Interviewer: The target is a DUF2867 domain-containing protein from Bacteroides, with this sequence: MEKLIDKYLPADYHDTFVIKASKPAEQIVPKELIKKIFTHSPAWLSFLYKVRNILVKPFGIEGGDILKSEDEDYLKDYIIEDTENEAIMRKDDKHLLFYVSIAKIENNLIDVTTVVQYHNALGKVYFFFIKPFHKMIVPRVVKDII

The starting minibinder is: SEKEKYIKIFLLYFLAIVLLLLILYKLYKESKKEGDSEEQKKKREFIKDVAEAATEGFDFMAFPIRMALAQ

Modelled complex:
């Protein structure tokens, strides 16, 4: 199955994991899954974003919280592909560029693909430290989504 | 539970980021005390750059946690 995310490969890092959906394929809307993931923010996580934003403000950095938006218009600028079968979110920052793709594939299977490009050495260094966490967590905590 | 375990690990990474940002803030303030030579301006630019990269790293790190919580 040809996926839209493939046009953003090769990259510095990518992974894919497959989840079996509990719903019929026609009831699955990839864009809505992306929205659910990026808008579901319990109070403790929202607090951590606020702390980070306060700490970086003296440097002139406007921290955003893409993950807390209840407003669909806020996320609209981050979703670069939106089809019946695949939706892709992009976050292009100064040091890191990442994409998240949710794609419907055969037999009620869903691919979640993460693609990372480094813009510079600092991006590479930070990703080096966070990559083990990402690889360890994703297959263990998201196997029962959907 | 597995989710609680990984949330604790995420919180430890967050604590490390907070400590880094506090160190960077101290270094930034010390640079401001030394004035606005080109050397000190470049140092402050580098400090800002490191802080900004940590912000981007946190956003990526939070992604699997949000996936786990979105169930």
């Amino acid at each position: 199955m040809e996926k839209l995310i493939d046009k953003y490969l090769p990259a510095d890092y990518h992974d894919t994991f497959v989840i079996k959906a509990s719903k019929p394929a026609e009831q699955i809307v990839p864009k809505e899954l992306i929205k659910k993931i990026f808008t579901h923010s319990p109070a403790w996580l929202s607090f951590l974003y606020k702390v980070r934003n306060i700490l970086v403000k003296p440097f002139g950095i406007e921290g955003g919280d893409i993950l807390k938006s209840e407003d669909e218009d806020y996320l609209k600028d981050y979703i670069i592909e939106d089809t019946e079968n695949e939706a892709i979110m992009r976050k292009d920052d100064k040091h890191l560029l990442f994409y998240v793709s949710i794609a419907k594939i055969e037999n009620n299977l869903i691919d979640v693909t993460t693609v990372v490009q480094y813009h510079n050495a600092l991006g590479k260094v930070y990703f080096f430290f966070i990559k083990p966490f990402h690889k360890m967590i994703v297959p263990r905590v998201v196997k029962d989504i959907i | 539970s597995e989710k609680e375990k990984y949330i604790k690990i995420f919180l430890l990474y967050f604590l490390a980021i907070v400590l880094l940002l506090l160190i960077l803030y101290k270094l930034y303030k010390e640079s401001k005390k030394e004035g606005d030579s080109e050397e000190q301006k470049k140092k402050r630019e580098f400090i800002k750059d490191v802080a900004e990269a940590a912000t981007e790293g946190f956003d990526f790190m939070a992604f699997p946690i949000r996936m786990a919580l979105a169930q």

Designer: Every structure and binding outcome here comes from computation, and none from measurement.

Interviewer: The first candidate makes p.Asp49Arg and p.Phe58Leu in the binder's second helix. What do the original residues touch?

Designer: Asp49 forms a salt bridge with target Lys94 and contacts His95 and Leu122, while Phe58 lies against target Tyr49 and Arg52. The candidate ranks about level with the start, which remains the parent sequence, the best so far. Arg49 keeps target His95 and Leu58 keeps target Tyr49, so the lost salt bridge seems dispensable in this pairing.

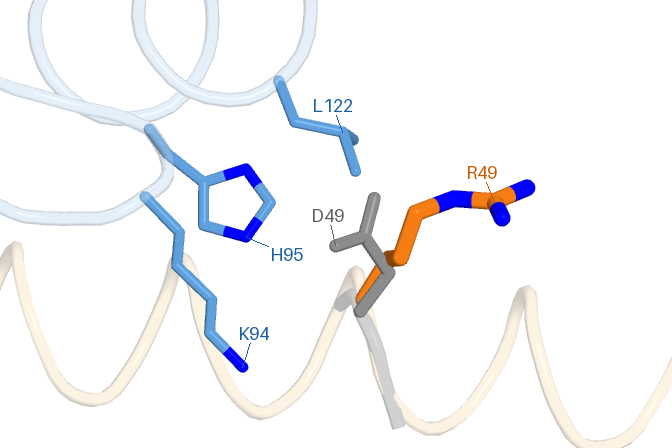
The p.Asp49Arg edit near target Lys94, His95 and Leu122, with the old side chain gray, the new one orange and target residues blue. Only one of the repeated predictions is pictured each time, with dashes for its possible hydrogen bonds; some don't hold up in repeat predictions, and the text doesn't count them.

Interviewer: What about p.Asp49Tyr with p.Ala51Lys?

Designer: Asp49 has those same partners, and nearby Ala51 nestles against target Phe59. The pair is predicted to diminish binding sharply. No reliable bound arrangement emerges, so any explanation is tentative, but a long, charged lysine may fit poorly where a methyl group meets an aromatic ring.

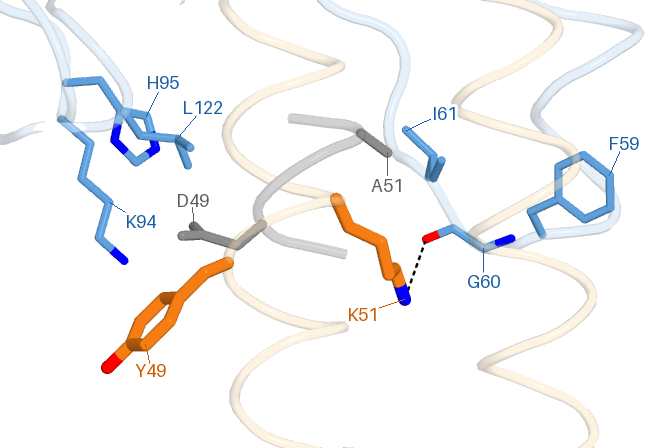
The p.Asp49Tyr and p.Ala51Lys edits near target Phe59, Ile61, Lys94 and His95.

Interviewer: In the same helix, how do p.Glu52Ala and p.Ala53Phe fare?

Designer: Glu52 reaches target Ile61, Lys94 and His95, and Ala53 meets target His95, Leu122 and Tyr126. This candidate comes out behind in the prediction. Ala52 only grazes the target, and Phe53 finds no new partners. Shortening the glutamate probably costs contact that the added ring fails to repay.

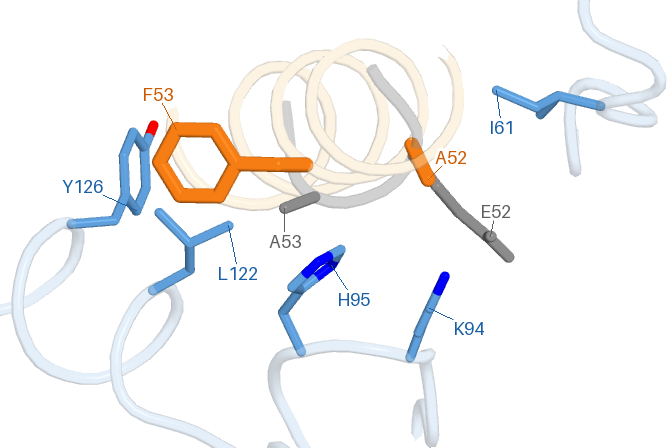
The p.Glu52Ala and p.Ala53Phe edits beside target Ile61, Lys94, His95, Leu122 and Tyr126.

Interviewer: Next are p.Ile9Trp in the first helix and p.Ala62Phe in the second. What surrounds them?

Designer: Ile9 rests on target Phe133 and Met136, and Ala62 just brushes target Tyr49. The candidate is predicted to bind much more weakly. Trp9 keeps the same partners and Phe62 meets target Leu45 and Tyr49, but binder Thr55 loses its backbone hydrogen bond to target Arg52. The extra bulk may displace neighbouring contacts.

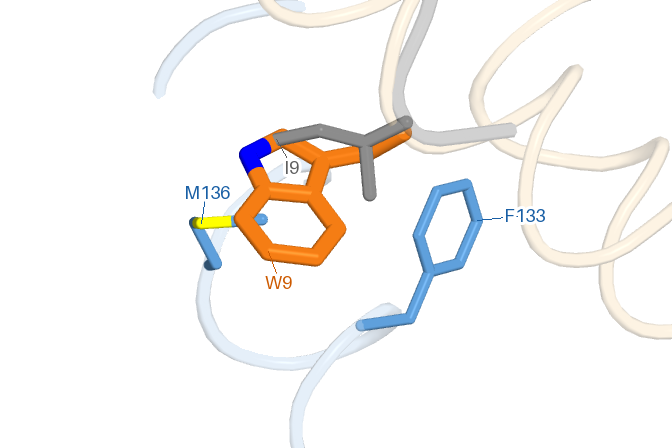
The p.Ile9Trp edit against target Phe133 and Met136.

Interviewer: What happens when p.Leu21Gln accompanies p.Phe58Leu?

Designer: Leu21, in the first helix, covers target Leu55 and Val56, and Phe58 touches target Tyr49 and Arg52. The result is far inferior by the score. Gln21 hardly reaches the target, and Leu58 retains only target Arg52. Since Leu58 was tolerated earlier, I suspect the polar amide, a poor match for that hydrophobic patch.

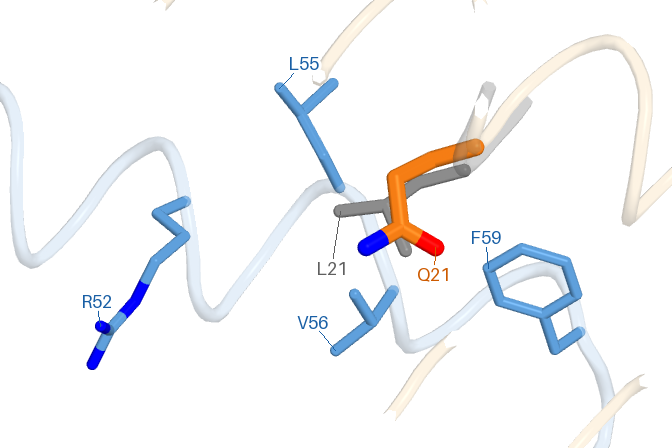
The p.Leu21Gln edit near target Arg52, Leu55, Val56 and Phe59.

Interviewer: And p.Ala53Ser with p.Arg66Lys, both in the second helix?

Designer: Ala53 sits by target His95, Leu122 and Tyr126. Arg66 runs along target Ile37, Leu45, Tyr49 and Leu67 and pairs with target Asp65. Predicted binding is essentially unchanged, so the parent sequence stays. Ser53 loses target Leu122. Lys66 gives up the salt bridge but hydrogen-bonds to target Ser41 and the backbone of Phe38 and Leu67, perhaps an even trade.

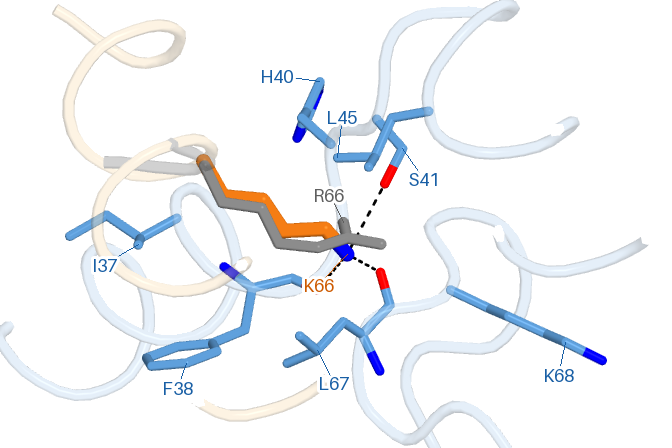
The p.Arg66Lys edit among target Ile37, Phe38, Ser41, Leu45 and Leu67.

Interviewer: Where do p.Leu11Met and p.Glu56Gln act?

Designer: Leu11, in the first helix, touches target Trp44. Glu56, in the second, hydrogen-bonds to the target backbone from Lys94 to Leu96, close to the negatively charged Asp93. The prediction is roughly a tie, and neither edit is kept. Met11 adds target Leu48. Gln56 removes the charge repulsion but bonds only to target His95, so gains and losses may cancel.

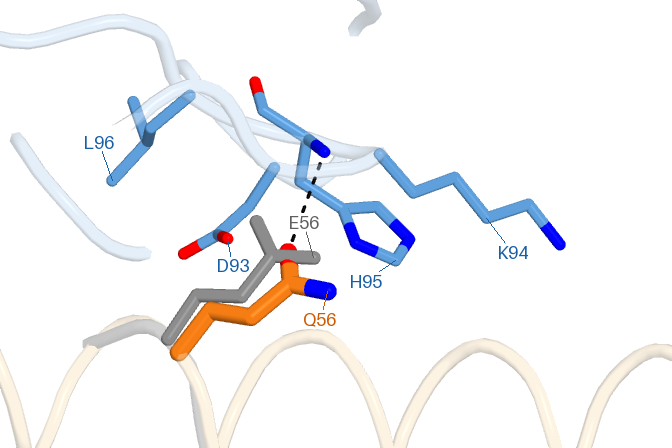
The p.Glu56Gln edit beside target Asp93, Lys94, His95 and Leu96.

Interviewer: How about p.Phe10Tyr with p.Glu56Pro?

Designer: Phe10, in the first helix, lies among target Trp44, Leu45 and Phe133, while Glu56 makes those hydrogen bonds. This candidate ranks far worse, with no trustworthy model of the complex. Proline could distort the helix and cannot replace glutamate's bonds, and tyrosine could bury a hydroxyl in hydrophobic surroundings. Either might be responsible.

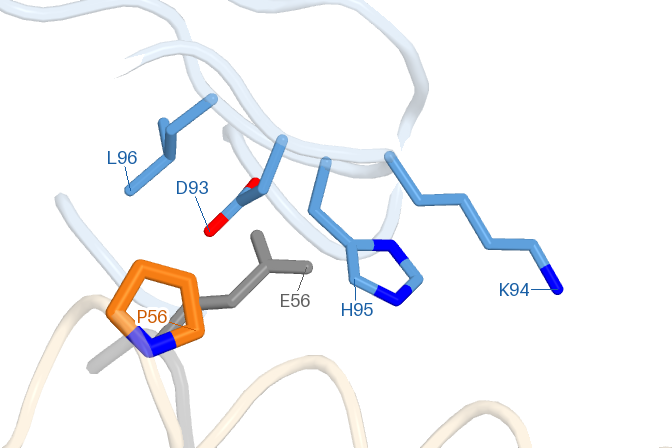
The p.Glu56Pro edit with target Asp93, Lys94, His95 and Leu96.

Interviewer: Then come p.Gly57Ala and p.Phe60Met in the second helix. What is there beforehand?

Designer: Gly57 skims target Ile130, and Phe60 occupies a pocket including target Phe98, Val116, Phe127 and Ile130. The pair is predicted to boost binding and becomes the parent sequence. Ala57 meets target Tyr126, which now also hydrogen-bonds to binder Glu56. Met60 contacts target Leu96, Phe98, Phe127 and Ile130. Alanine may steady the helix, and flexible methionine may fit more easily, but their contributions are not separated.

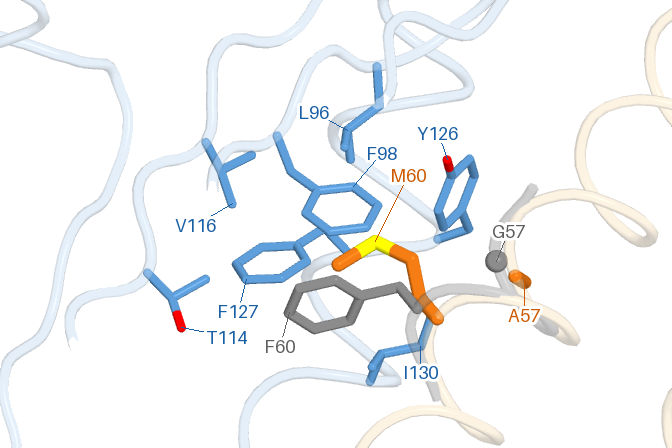
The p.Gly57Ala and p.Phe60Met edits among target Leu96, Phe98, Tyr126, Phe127 and Ile130.

Interviewer: On that background, what do p.Met60Ile and p.Leu69Arg do?

Designer: Met60 sits in that pocket. Leu69, in the binder's tail, touches target Pro42 and Trp44 and makes a backbone hydrogen bond to target His40. The candidate is predicted to bind more tightly, and both edits carry forward. Ile60 contacts target Phe98, Tyr126 and Ile130, and binder Ala57 gains target Ile130, possibly a snugger fit. Arg69 only grazes target Ile145, so its contacts do not explain the gain.

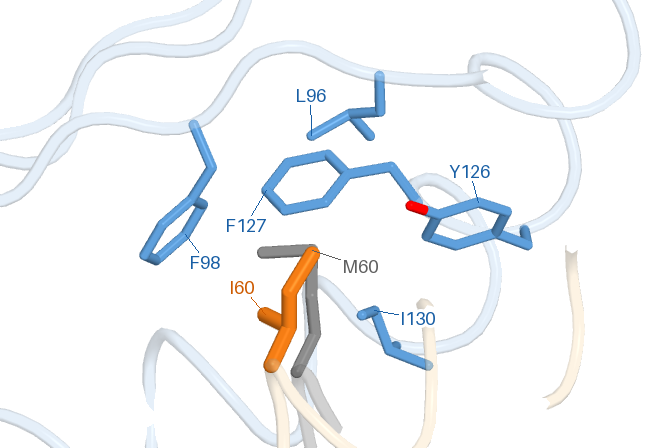
The p.Met60Ile edit near target Leu96, Phe98, Tyr126, Phe127 and Ile130.

Interviewer: What about p.Leu24Ile in the first helix and p.Glu52Thr in the second?

Designer: Leu24 leans on target Phe59, and Glu52 on target Lys94 and His95. The candidate is inferior by the score. Ile24 keeps its partner, but Thr52 reaches only target His95, and binder Asp49 and Glu56 lose hydrogen bonds. As with alanine, position 52 may be too short to support this polar patch.

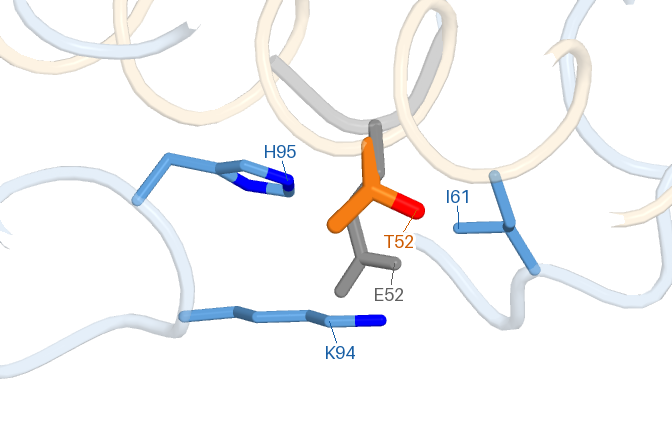
The p.Glu52Thr edit near target Ile61, Lys94 and His95.

Interviewer: How do p.Leu21Asn and p.Tyr25Phe, a helical turn apart, turn out?

Designer: Leu21 covers target Leu55 and Val56, and Tyr25 rests against target Pro58. The candidate comes out far behind in the prediction. Phe25 adds target Phe59, but binder Leu24 loses it, and Asn21 loses target Val56. Both amides tried at position 21 accompany large drops, suggesting that it needs a hydrophobic side chain.

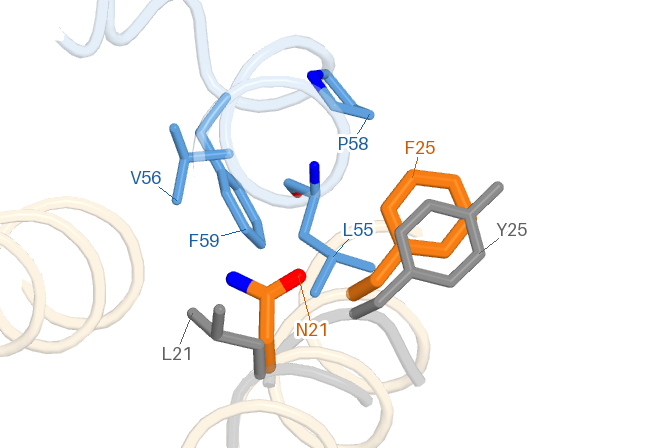
The p.Leu21Asn and p.Tyr25Phe edits along target Leu55, Val56, Pro58 and Phe59.

Interviewer: And p.Val18Thr with p.Pro64Leu?

Designer: Val18, in the first helix, touches target Leu55. Pro64, in the second, meets target Ile137 and Val141. The edits are predicted to diminish binding greatly. Thr18 keeps its partner but brings a hydroxyl to a hydrophobic contact. Leu64 trades target Val141 for Phe133 and His134, and binder Tyr13 and Ala57 lose target Ile130. The larger residue may shift how the helices sit.

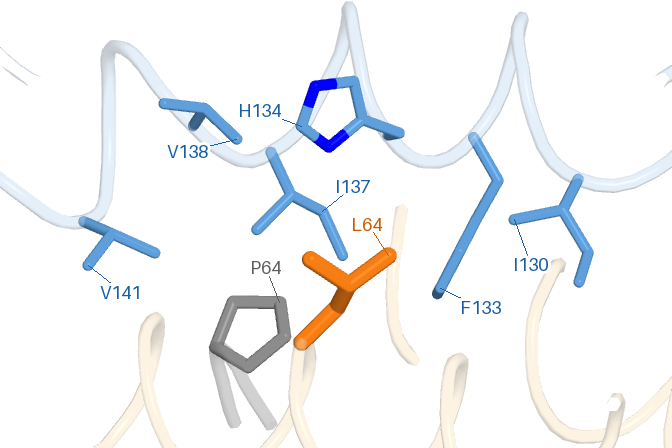
The p.Pro64Leu edit among target Ile130, Phe133, His134, Ile137 and Val141.

Interviewer: What follows from p.Tyr25Met and p.Ala51Leu, one on each helix?

Designer: Tyr25 contacts target Pro58, and Ala51 contacts target Phe59. This candidate ranks much worse. Met25 moves to target Phe59, and Leu51 touches both it and target Ile61, while binder Leu24 and Ile47 lose that ring. Together with the lysine result, this suggests little spare room at position 51, though losing the contact with target Pro58 could also matter.

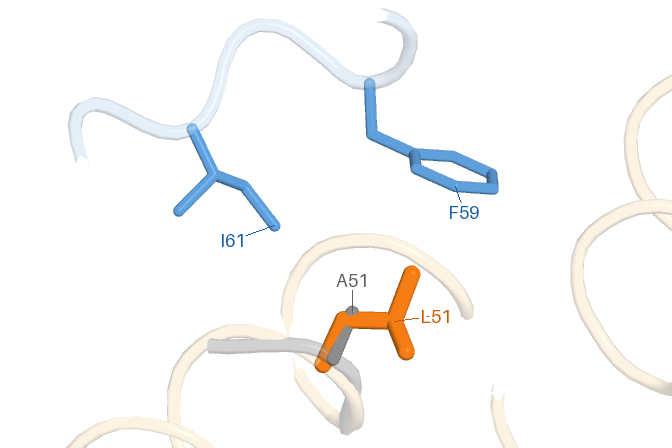
The p.Ala51Leu edit beside target Phe59 and Ile61.

Interviewer: The edits p.Ala57Gly and p.Arg69Leu restore starting residues. What do they replace?

Designer: Ala57 lies against target Tyr126 and Ile130, while Arg69 is scarcely in contact. The candidate is predicted to bind far more weakly. Leu69 regains target Pro42 and Trp44, but Gly57 makes only glancing contacts, and binder Glu56 loses its hydrogen bond to target Tyr126. So at least one of the replaced residues matters alongside Ile60, and the contacts point toward Ala57.

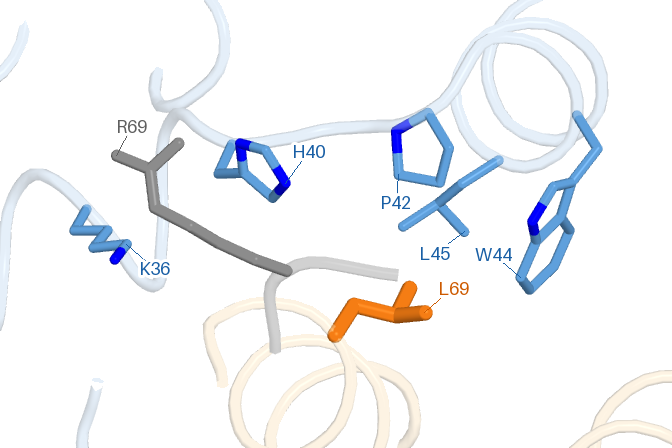
The p.Arg69Leu edit near target His40, Pro42 and Trp44.

Interviewer: What about the second-helix neighbours p.Ala62Glu and p.Phe63Tyr?

Designer: Ala62 fits against target Leu45 and Tyr49, and Phe63 against target Ile37, Met89, Lys91 and Phe98. The pair is markedly inferior by the score. Glu62 hydrogen-bonds to target Tyr49, but binder Arg66 loses its own bond there. Tyr63 keeps only target Ile37 and adds Val100. Introducing a charge and a hydroxyl into this largely hydrophobic region is probably costly.

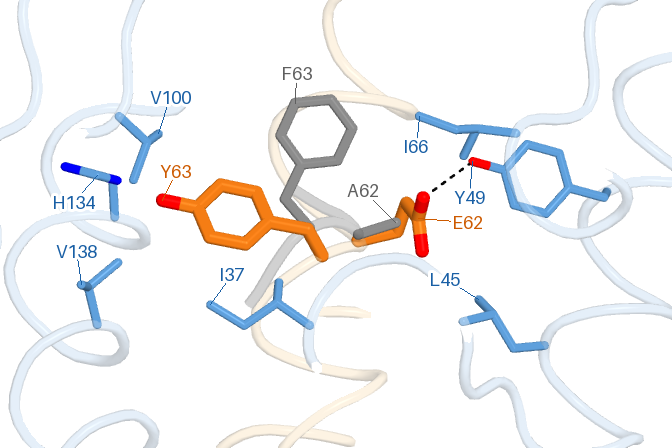
The p.Ala62Glu and p.Phe63Tyr edits near target Ile37, Leu45, Tyr49 and Val100.

Interviewer: How does p.Pro64Asn fare with p.Ala68Asp, just past that helix?

Designer: Pro64 touches target Ile137 and Val141, and Ala68 also touches that valine. The candidate falls well behind in the prediction. Asn64 hydrogen-bonds to target His134, and Asp68 forms a salt bridge with target Arg140, which binder Glu2 loses. The new polar bonds apparently cannot make up for the lost hydrophobic contacts.

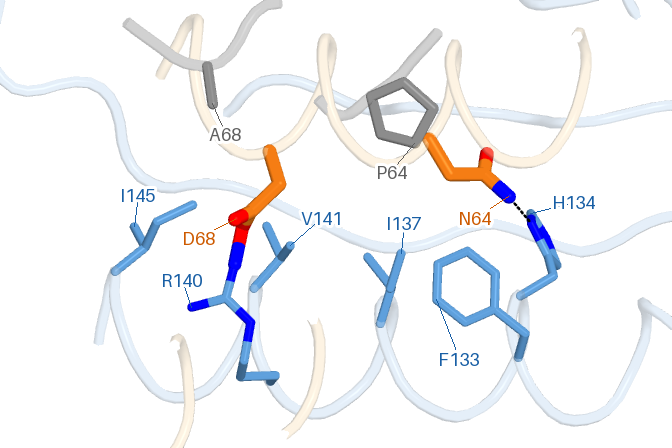
The p.Pro64Asn and p.Ala68Asp edits near target His134, Ile137, Arg140 and Val141.

Interviewer: And p.Phe14Trp with p.Phe63Pro?

Designer: Phe14, in the first helix, contacts target Leu48 and Val51, while Phe63 lies among target Ile37, Met89, Lys91 and Phe98. The candidate is predicted to bind much more weakly. Trp14 keeps the same partners, but Pro63 reaches only target Ile37 and Phe38. Proline probably underfills the site and may strain the helix, although tryptophan's bulk could contribute.

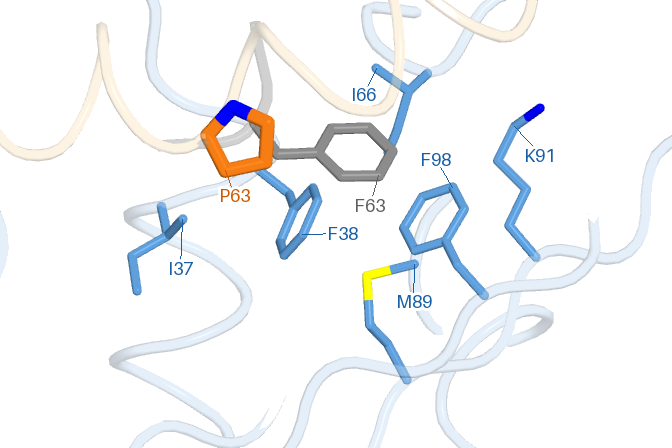
The p.Phe63Pro edit among target Ile37, Phe38, Met89, Lys91 and Phe98.

Interviewer: Which design is best overall?

Designer: The one carrying p.Gly57Ala, p.Phe60Ile and p.Leu69Arg relative to the start. It ranks far better than the starting design and has a confidently predicted interface. Its sequence is: SEKEKYIKIFLLYFLAIVLLLLILYKLYKESKKEGDSEEQKKKREFIKDVAEAATEAFDIMAFPIRMARAQ

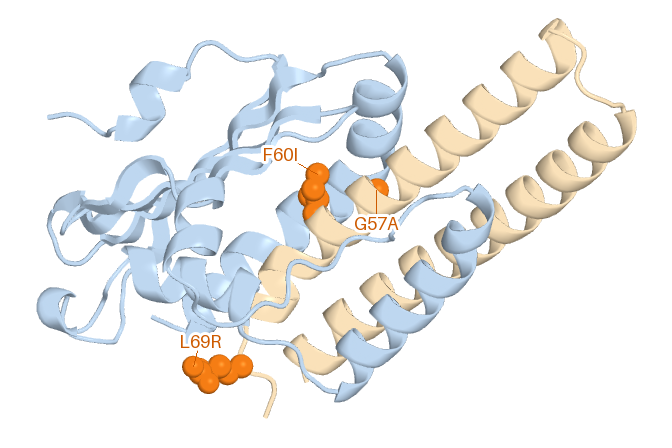
The whole final complex, with the target pale blue, the binder pale orange and side chains that differ from the start as orange spheres.

Interviewer: What does this target want from a binder?

Designer: The predictions favor a broad hydrophobic face across both helices, though paired edits leave individual preferences uncertain. On the first helix, binder Phe10, Phe14, Val18 and Leu21 cover the target's nonpolar residues from Trp44 to Val56. On the second, they favor small residues at binder positions 51, 57 and 62, with alanine rather than glycine at 57. An aliphatic residue at 60 suits target Phe98 and Ile130, phenylalanine at 63 suits target Ile37, and proline at 64 suits target Ile137 and Val141.

Long polar side chains at binder positions 52 and 56 are favored beside target Lys94 and His95. Binder Asp59 pairs with target Arg52 and Lys91 in the model, but was never varied. The predictions argue against polar residues at 21, extra bulk at 51 or 62, new prolines in the second helix, and trading hydrophobic contact for an isolated hydrogen bond or salt bridge.